The target is a baseplate wedge subunit, or possibly one domain of it, a building block of the baseplate in phage-type tails. The site is a mostly helical surface, bordered by the start of the chain, where hydrophobic side chains mix with charged ones. The binder is a 120-residue nanobody.

Target sequence: MKEVNLYTGYIDKRDIPRVEDIVSDMINLYSEPPVLAEKIRDALYHAFFRVYIVDVIKHDRSVTNEDYDYEIRVEEASPTHVNFNTYGKFY

Starting nanobody: EVQLVESGGGLVQPGGSLRLSCTTSTSLSSLSIVGWYRQAPGKQRELVASIFSWGYPIYADSMKGRFTISRDNARNTVFLEMNNLTTEDTAVYYCNAHRRTGRYSPDKYWGQGTQVTVSS

Predicted structure:
Amino acid sequence: MKEVNLYTGYIDKRDIPRVEDIVSDMINLYSEPPVLAEKIRDALYHAFFRVYIVDVIKHDRSVTNEDYDYEIRVEEASPTHVNFNTYGKFY
Amino acid sequence: EVQLVESGGGLVQPGGSLRLSCTTSTSLSSLSIVGWYRQAPGKQRELVASIFSWGYPIYADSMKGRFTISRDNARNTVFLEMNNLTTEDTAVYYCNAHRRTGRYSPDKYWGQGTQVTVSS
Repeated sequence: MKEVNLYTGYIDKRDIPRVEDIVSDMINLYSEPPVLAEKIRDALYHAFFRVYIVDVIKHDRSVTNEDYDYEIRVEEASPTHVNFNTYGKFY
Repeated sequence: EVQLVESGGGLVQPGGSLRLSCTTSTSLSSLSIVGWYRQAPGKQRELVASIFSWGYPIYADSMKGRFTISRDNARNTVFLEMNNLTTEDTAVYYCNAHRRTGRYSPDKYWGQGTQVTVSS
């Protein structure tokens, strides 16, 4: 059972449930923060054609008192818009 | 509670092709992830490919361009097409599925496996 603290910022509220589903799916395939962050970004890009900033912190709760196994931040890289047709690098 | 039935394994010569099938006992659209893992003797089980309910496929890097995963919702079946096989692909191939039951803790299901043997 994974306990996850997920922060979503600057994301259209209509998209948040799907973002949460994608994050949930990815943490069940990948565990290491750099890889998990990369895979979440790639999946979100495929799903939405938008660039996201993803940060992942993993805790070992067997040796710490942290409330969560993961803390994950997902933010749209350009809150006002993402130029889909010209692809900016936002991360 | 979810049964996964693999088929399509067998003996094939190097350079050959196989298509594995995984048929699910529930609607394929109700499963968030369906994928294939393999385990060769003396090695750890490793991801080969998975496909998400929304159609996004992922592949292990070592499968580069030789394997294709796909889904057919009408037949509740996920396929793994394997091309240009080598002896290093010899393994038992397992279907795996996730069903969301809550946040971040899906139910996980495994098939019994199908043997793929690549030998001259």

All structures and binding effects here are predicted by computer, not measured in a lab. Numbering is sequential along each chain and follows no antibody scheme.

At the start, the nanobody's CDR2 loop lays aromatic side chains across the target's helices, CDR1 touches the target's Asp25 and Leu29, and CDR3 reaches toward the target's N-terminus. Each mutant carries one new mutation in the nanobody and is compared with the current lead, the best design up to that point.

## Ser105 to glutamine

With S105Q in CDR3, predicted binding is essentially unchanged. Serine rests against the target's Met1, and the longer, still neutral glutamine does the same without finding a new partner. The starting design remains the current lead.

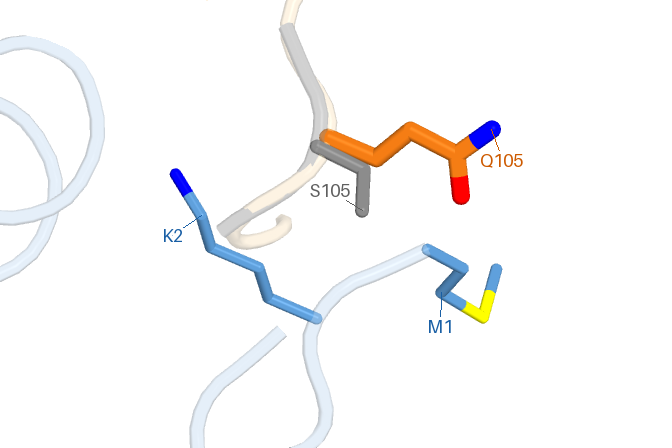
S105Q near the target's Met1 and Lys2, with the old side chain in gray, the new one in orange and target residues in blue. Each close-up shows one of several predicted models, with close polar atoms joined by dashes; only those that persist from model to model count as bonds in the text.

## Ile58 to histidine

I58H, in CDR2, is predicted to weaken binding. Isoleucine leans on the target's Tyr30. Histidine keeps that contact, adds a hydrogen bond to it and reaches the target's Lys39, which also gains a salt bridge from the nanobody's Asp61. The extra contacts do not explain the decline.

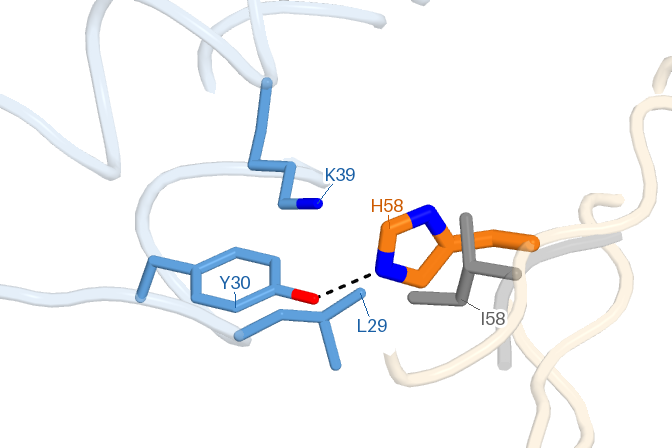
I58H with the target's Leu29, Tyr30 and Lys39.

## Tyr56 to histidine

Predicted affinity falls sharply with Y56H. This CDR2 tyrosine lies against the target's Met26, Ala43 and His46, whereas the mutant cannot be placed on the target with any confidence. A smaller, more polar ring may cover this patch too poorly.

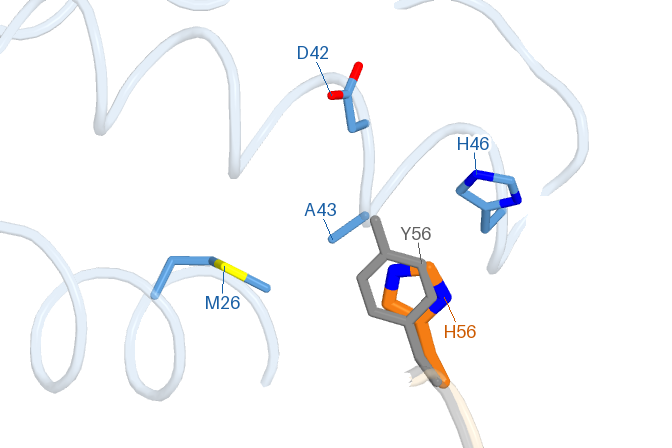
Y56H beside the target's Met26, Asp42, Ala43 and His46.

## Pro106 to leucine

The modelled interaction gets weaker with P106L in CDR3. Proline and leucine both touch the target's Asn28, so no lost contact accounts for it. A bulkier hydrophobic side chain may sit awkwardly beside that polar amide.

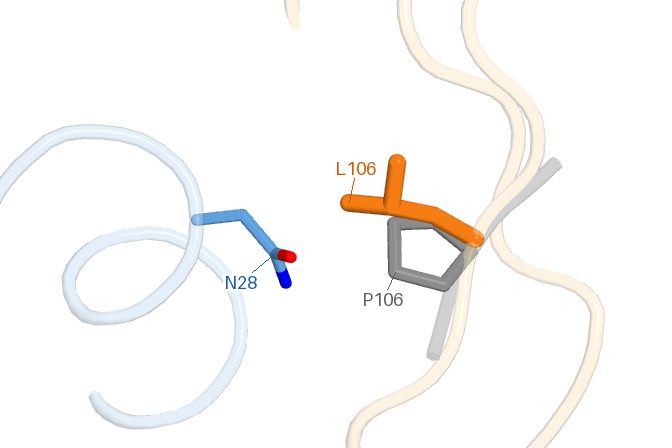
P106L next to the target's Asn28.

## Pro106 to serine

P106S leaves predicted binding about where it was. Serine trades proline's packing for a hydrogen bond to the target's Asn28. The rigid ring therefore seems dispensable, and size is a likelier reason for leucine's result. The current lead keeps proline.

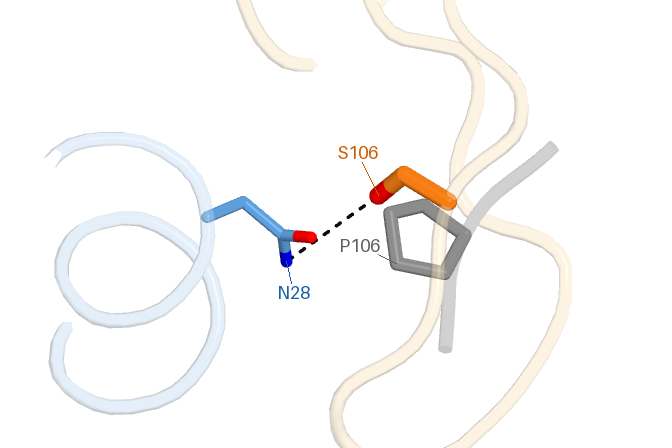
P106S and the target's Asn28.

## Ser32 to lysine

S32K, in CDR1, is predicted to weaken binding severely. Serine only grazes the target's Asp25. A positive charge looks like a natural partner for that acid, but the mutant yields no reliable bound structure, so there are no contacts to show what goes wrong.

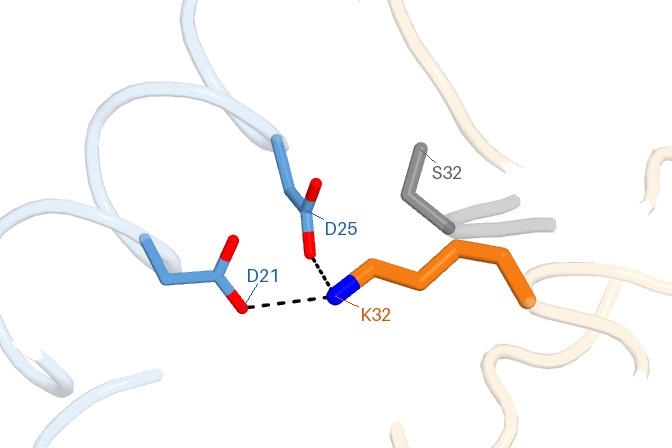
S32K near the target's Asp21 and Asp25.

## Tyr104 to serine

Predicted binding is reduced by Y104S. This CDR3 tyrosine sits against the target's Val4 and Ser24, with a backbone hydrogen bond to the latter. Serine loses these and just brushes the target's Tyr91, while the nanobody's His98 leaves the target's Asn28. Serine may be too short to hold the loop in place.

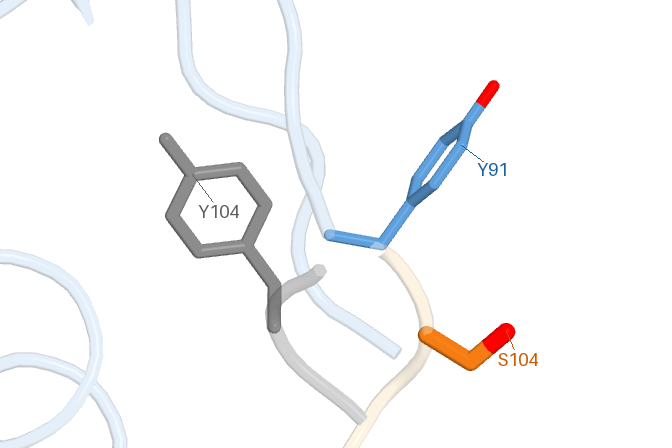
Y104S near the target's Tyr91, with the old binder laid onto the new pose.

## Ser105 to aspartate

Predicted affinity rises with S105D. Aspartate keeps serine's contact with the target's Met1 and also engages its Lys2, through packing, a hydrogen bond to the backbone and a salt bridge. This closer hold on the N-terminus may contribute, though a single model cannot establish that charge is the cause. The mutant becomes the current lead.

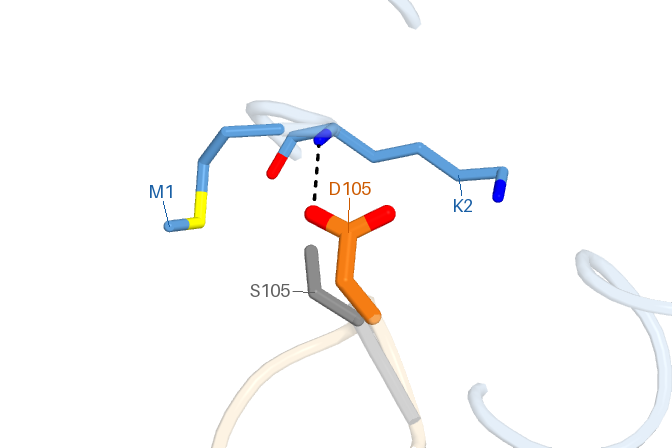
S105D with the target's Met1 and Lys2.

## Trp54 to phenylalanine

W54F makes the modelled interaction much weaker. The CDR2 tryptophan nestles among the target's Ile22, Ala43, His46 and Ala47, and phenylalanine reaches all but Ala43. Its single ring probably fills this largely hydrophobic patch less completely than tryptophan's fused rings.

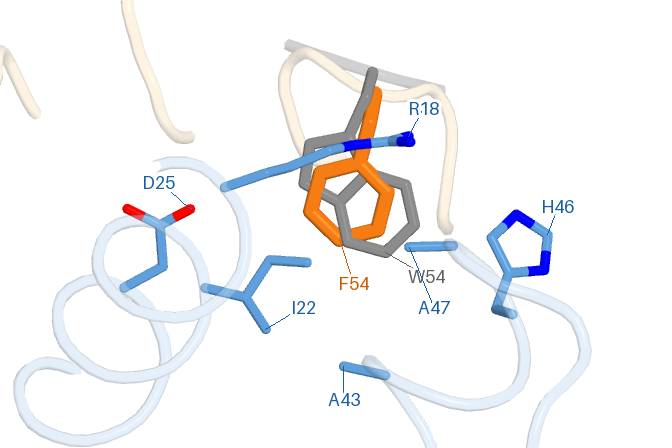
W54F among target residues including Ile22, Ala43, His46 and Ala47.

## Tyr56 to isoleucine

With Y56I, predicted affinity drops steeply. Tyrosine contacts the target's Ala43 and His46 in the current lead, but the mutant's placement is too uncertain to interpret. Since histidine fares similarly, neither a small ring nor hydrophobicity alone appears to replace tyrosine.

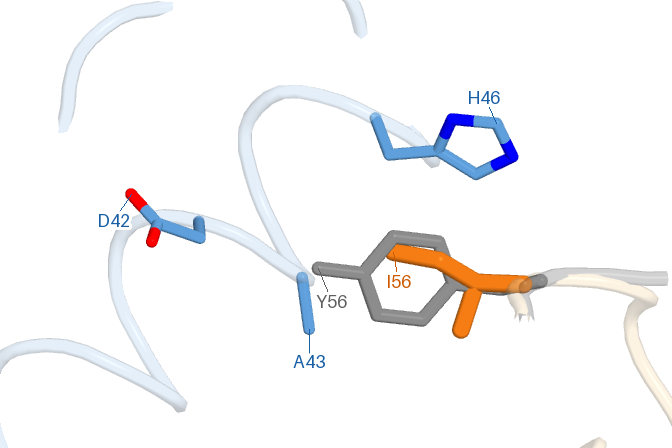
Y56I beside the target's Asp42, Ala43 and His46.

## Tyr104 to leucine

Y104L is predicted to weaken binding. Leucine retains tyrosine's contacts with the target's Val4, Ser24 and Ile27 and its backbone hydrogen bond to Asn28. It also reaches the target's Lys2, Phe90 and Tyr91, pairing backbones with the last. However, the nanobody's Arg100 loses its salt bridge to the target's Asp21, a cost that may outweigh the additions.

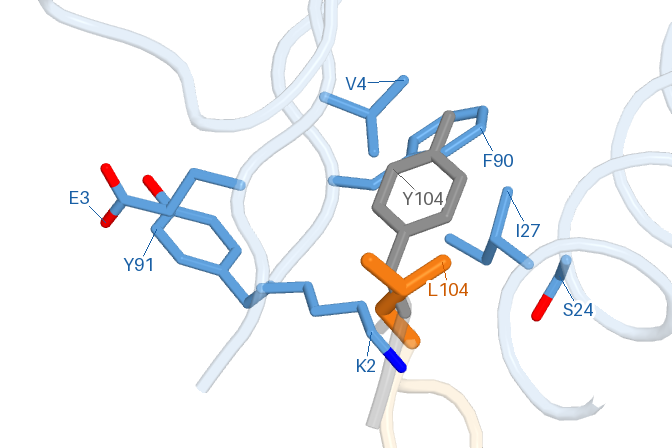
Y104L among target residues including Val4, Ser24, Ile27, Phe90 and Tyr91.

## Ile58 to aspartate

The modelled interaction gets stronger with I58D. Where isoleucine simply touches the target's Tyr30, aspartate also hydrogen-bonds to it and forms a salt bridge with the target's Lys39. Nearby, the nanobody's framework Leu47 settles against the target's Leu29 and Tyr30, and the backbone of its own Tyr59 hydrogen-bonds to that lysine.

Histidine also reaches Tyr30 and Lys39, so aspartate's advantage probably lies in its negative charge and compact size. The current lead now carries S105D and I58D.

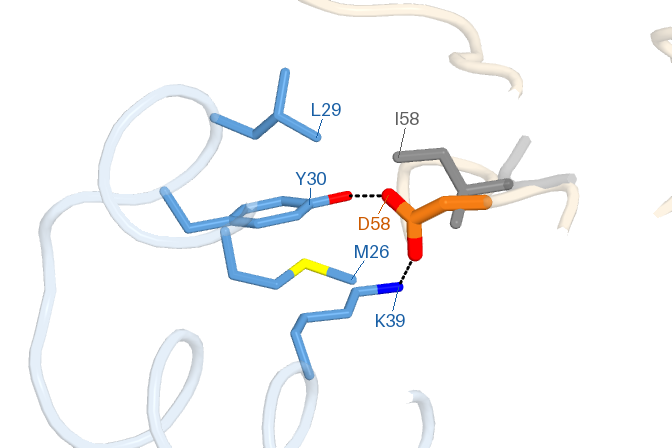
I58D with the target's Met26, Leu29, Tyr30 and Lys39.

## Trp54 to phenylalanine, alongside Asp58

W54F, made in the new lead, greatly reduces predicted binding. This time phenylalanine touches the same target residues as tryptophan, including Ala43, so losing that contact cannot be the general explanation. The nanobody's Leu47, Asp58 and Tyr59 each give up a contact, suggesting that the larger ring system helps seat the surrounding surface.

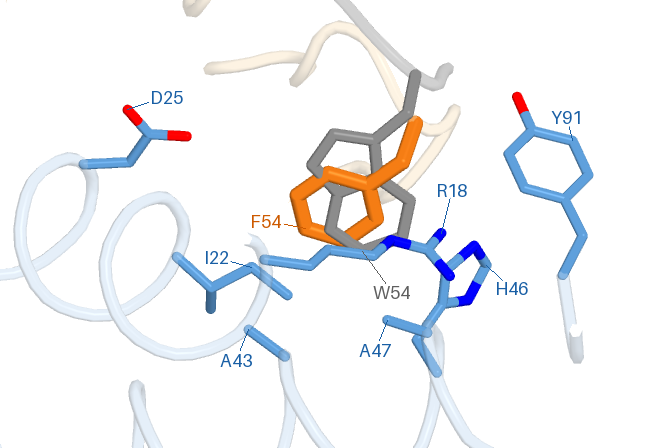
W54F in the Asp58 design, with target residues including Ile22, Ala43, His46 and Ala47.

## Arg103 to tryptophan

Predicted affinity falls with R103W in CDR3. Arginine only skims the target's Ser24 here, although it pairs with the target's Glu20 in the starting model. Tryptophan finds no lasting partner, and the nanobody's Tyr104 and Asp105 lose hydrogen bonds to the target's Asn28 and Lys2, respectively. The bulky ring may unsettle its neighbors.

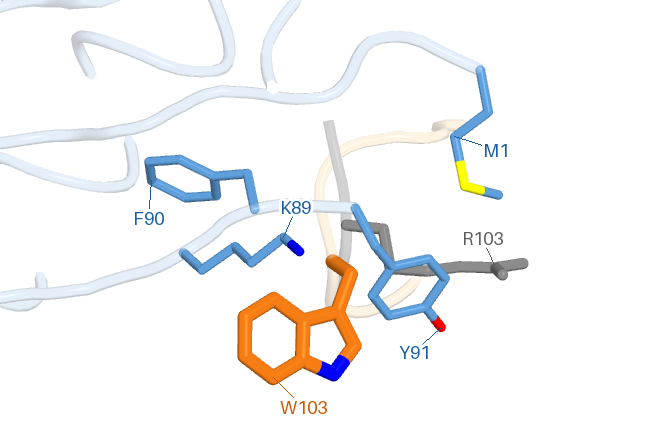
R103W with the target's Met1, Lys89, Phe90 and Tyr91.

## Asp105 to arginine

D105R has little effect on predicted binding. Arginine still touches the target's Met1 but lacks aspartate's hydrogen bond to the Lys2 backbone, while the nanobody's Tyr104 gains packing with the target's Val23 and Ile27. Aspartate's earlier salt bridge is already absent from the current lead's model, and this tolerated charge reversal argues against a need for an acid. Asp105 stays.

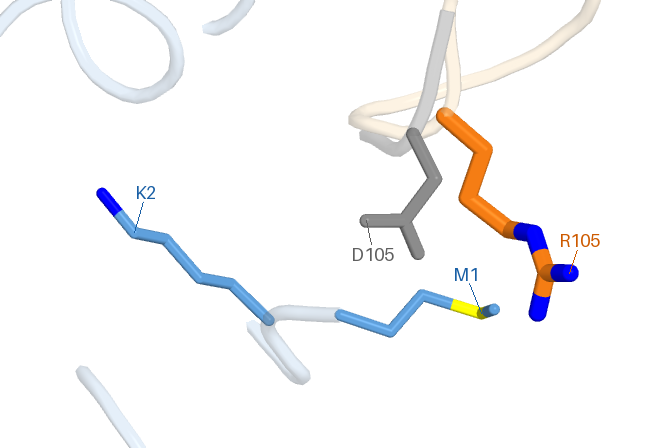
D105R near the target's Met1 and Lys2.

## Pro57 to leucine

P57L, in CDR2, is predicted to strengthen binding. Neither proline nor leucine makes a persistent contact with the target, and the nanobody's Trp54 even loses touch with the target's Ala43, so the contacts do not explain the gain. Removing proline's backbone constraint might help the loop settle. The current lead now combines P57L, I58D and S105D.

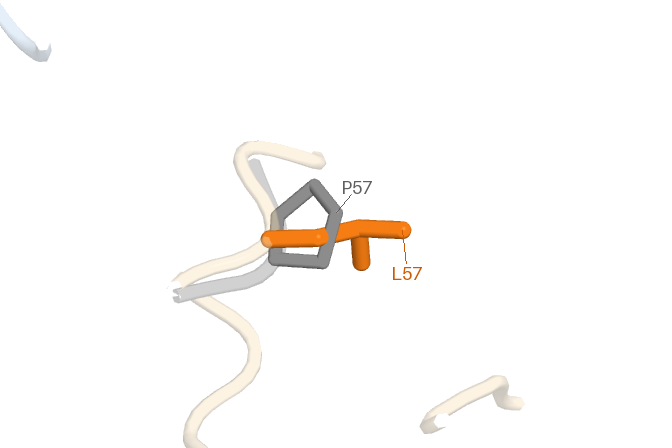
P57L, with no target residue close enough to be drawn.

## Tyr104 to asparagine

Predicted binding is roughly unchanged by Y104N. Asparagine gives up tyrosine's packing against the target's Val4 and Ser24, but hydrogen-bonds to Ser24 and to the backbones of the target's Lys2, Phe90 and Tyr91. Contacts with the target's Ile27 and Asn28 persist. This polar network may compensate for the ring in a way that serine and leucine cannot. The current lead keeps tyrosine.

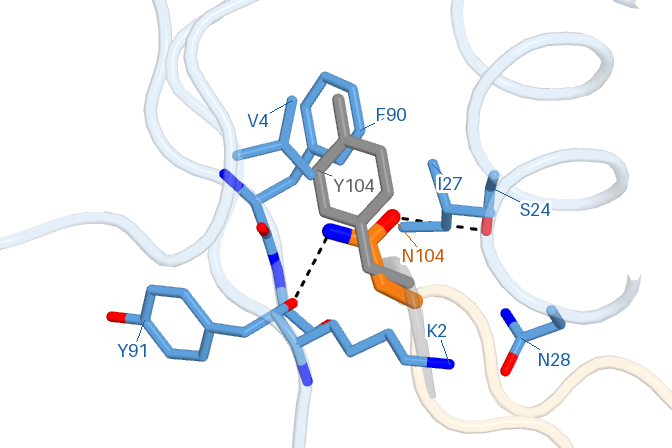
Y104N among target residues including Lys2, Ser24, Asn28, Phe90 and Tyr91.

## Asp58 to tyrosine

The modelled interaction becomes far weaker with D58Y. Aspartate's hydrogen bond to the target's Tyr30 and salt bridge to its Lys39 give way to glancing contacts. The nanobody's Leu47 and Tyr59 also lose their hold on those residues. Together with the histidine result, this suggests that rings suit the position poorly.

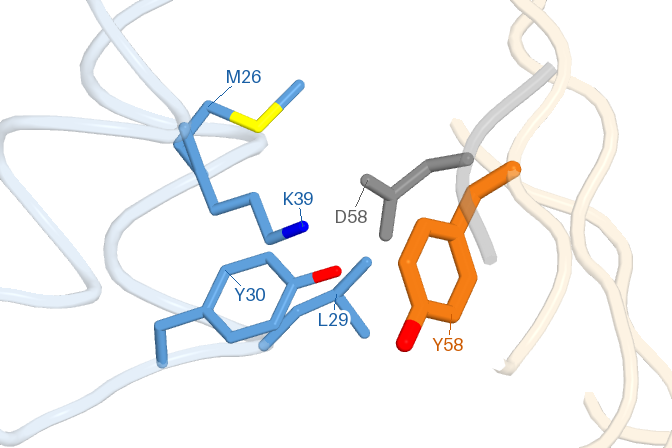
D58Y beside the target's Met26, Leu29, Tyr30 and Lys39.

## Ser32 to arginine

With S32R, predicted affinity holds about level. Arginine turns serine's faint contact with the target's Asp25 into a salt bridge, but the nanobody's Trp54 loses the target's His46, and hydrogen bonds around the target's Asn28 are reshuffled. Gains and losses may cancel. Positive charge alone is thus unlikely to explain lysine's result, though that mutation was made in an earlier design. The current lead stands.

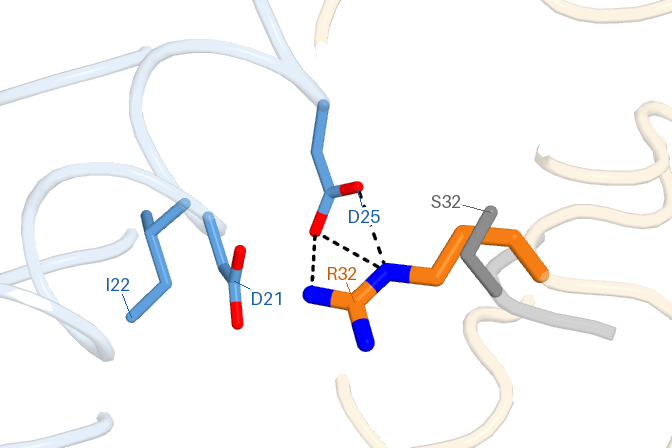
S32R near the target's Asp21, Ile22 and Asp25.

## The design and its target

The best design carries P57L, I58D and S105D. Its predicted binding is greatly improved over the starting nanobody, and its interface is modelled with confidence.

Final nanobody: EVQLVESGGGLVQPGGSLRLSCTTSTSLSSLSIVGWYRQAPGKQRELVASIFSWGYLDYADSMKGRFTISRDNARNTVFLEMNNLTTEDTAVYYCNAHRRTGRYDPDKYWGQGTQVTVSS

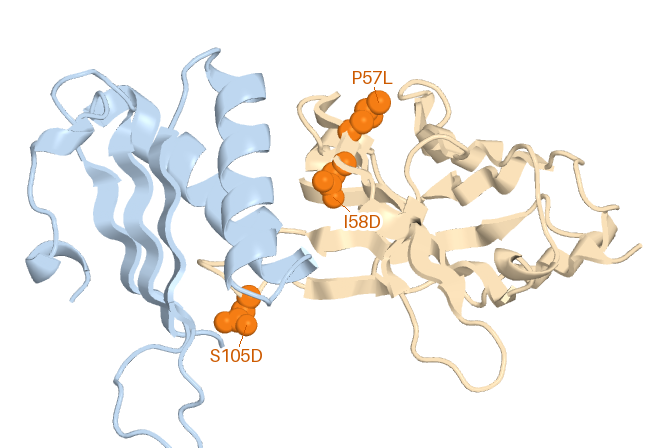
The whole final complex, with the target in pale blue, the binder in pale orange and side chains that differ from the start as orange spheres.

The predictions favor large aromatics in CDR2: Trp54 against the target's Ile22, His46 and Ala47, and Tyr56 against its Met26, Ala43 and His46. The nanobody's Ile33, Leu47 and Phe52 extend this hydrophobic surface around the target's Leu29, although none was varied. At the edge, position 58 does best with a small acid that engages the target's Tyr30 and Lys39. Leucine beats proline at 57, apparently indirectly.

In CDR3, the models keep Arg100 and Arg103 facing the target's acidic Glu20, Asp21 and Asp25. Position 104 takes either tyrosine's packing or asparagine's hydrogen bonds, 105 accepts aspartate or arginine, and 106 suits a small residue.

The predictions argue most strongly against shrinking the aromatics at 54 and 56, or placing tyrosine at 58 or lysine at 32. They also disfavor histidine at 58, tryptophan at 103, serine or leucine at 104, and leucine at 106. On this surface, extra contacts alone do not promise higher predicted affinity, and a new one is best judged together with what its neighbors lose.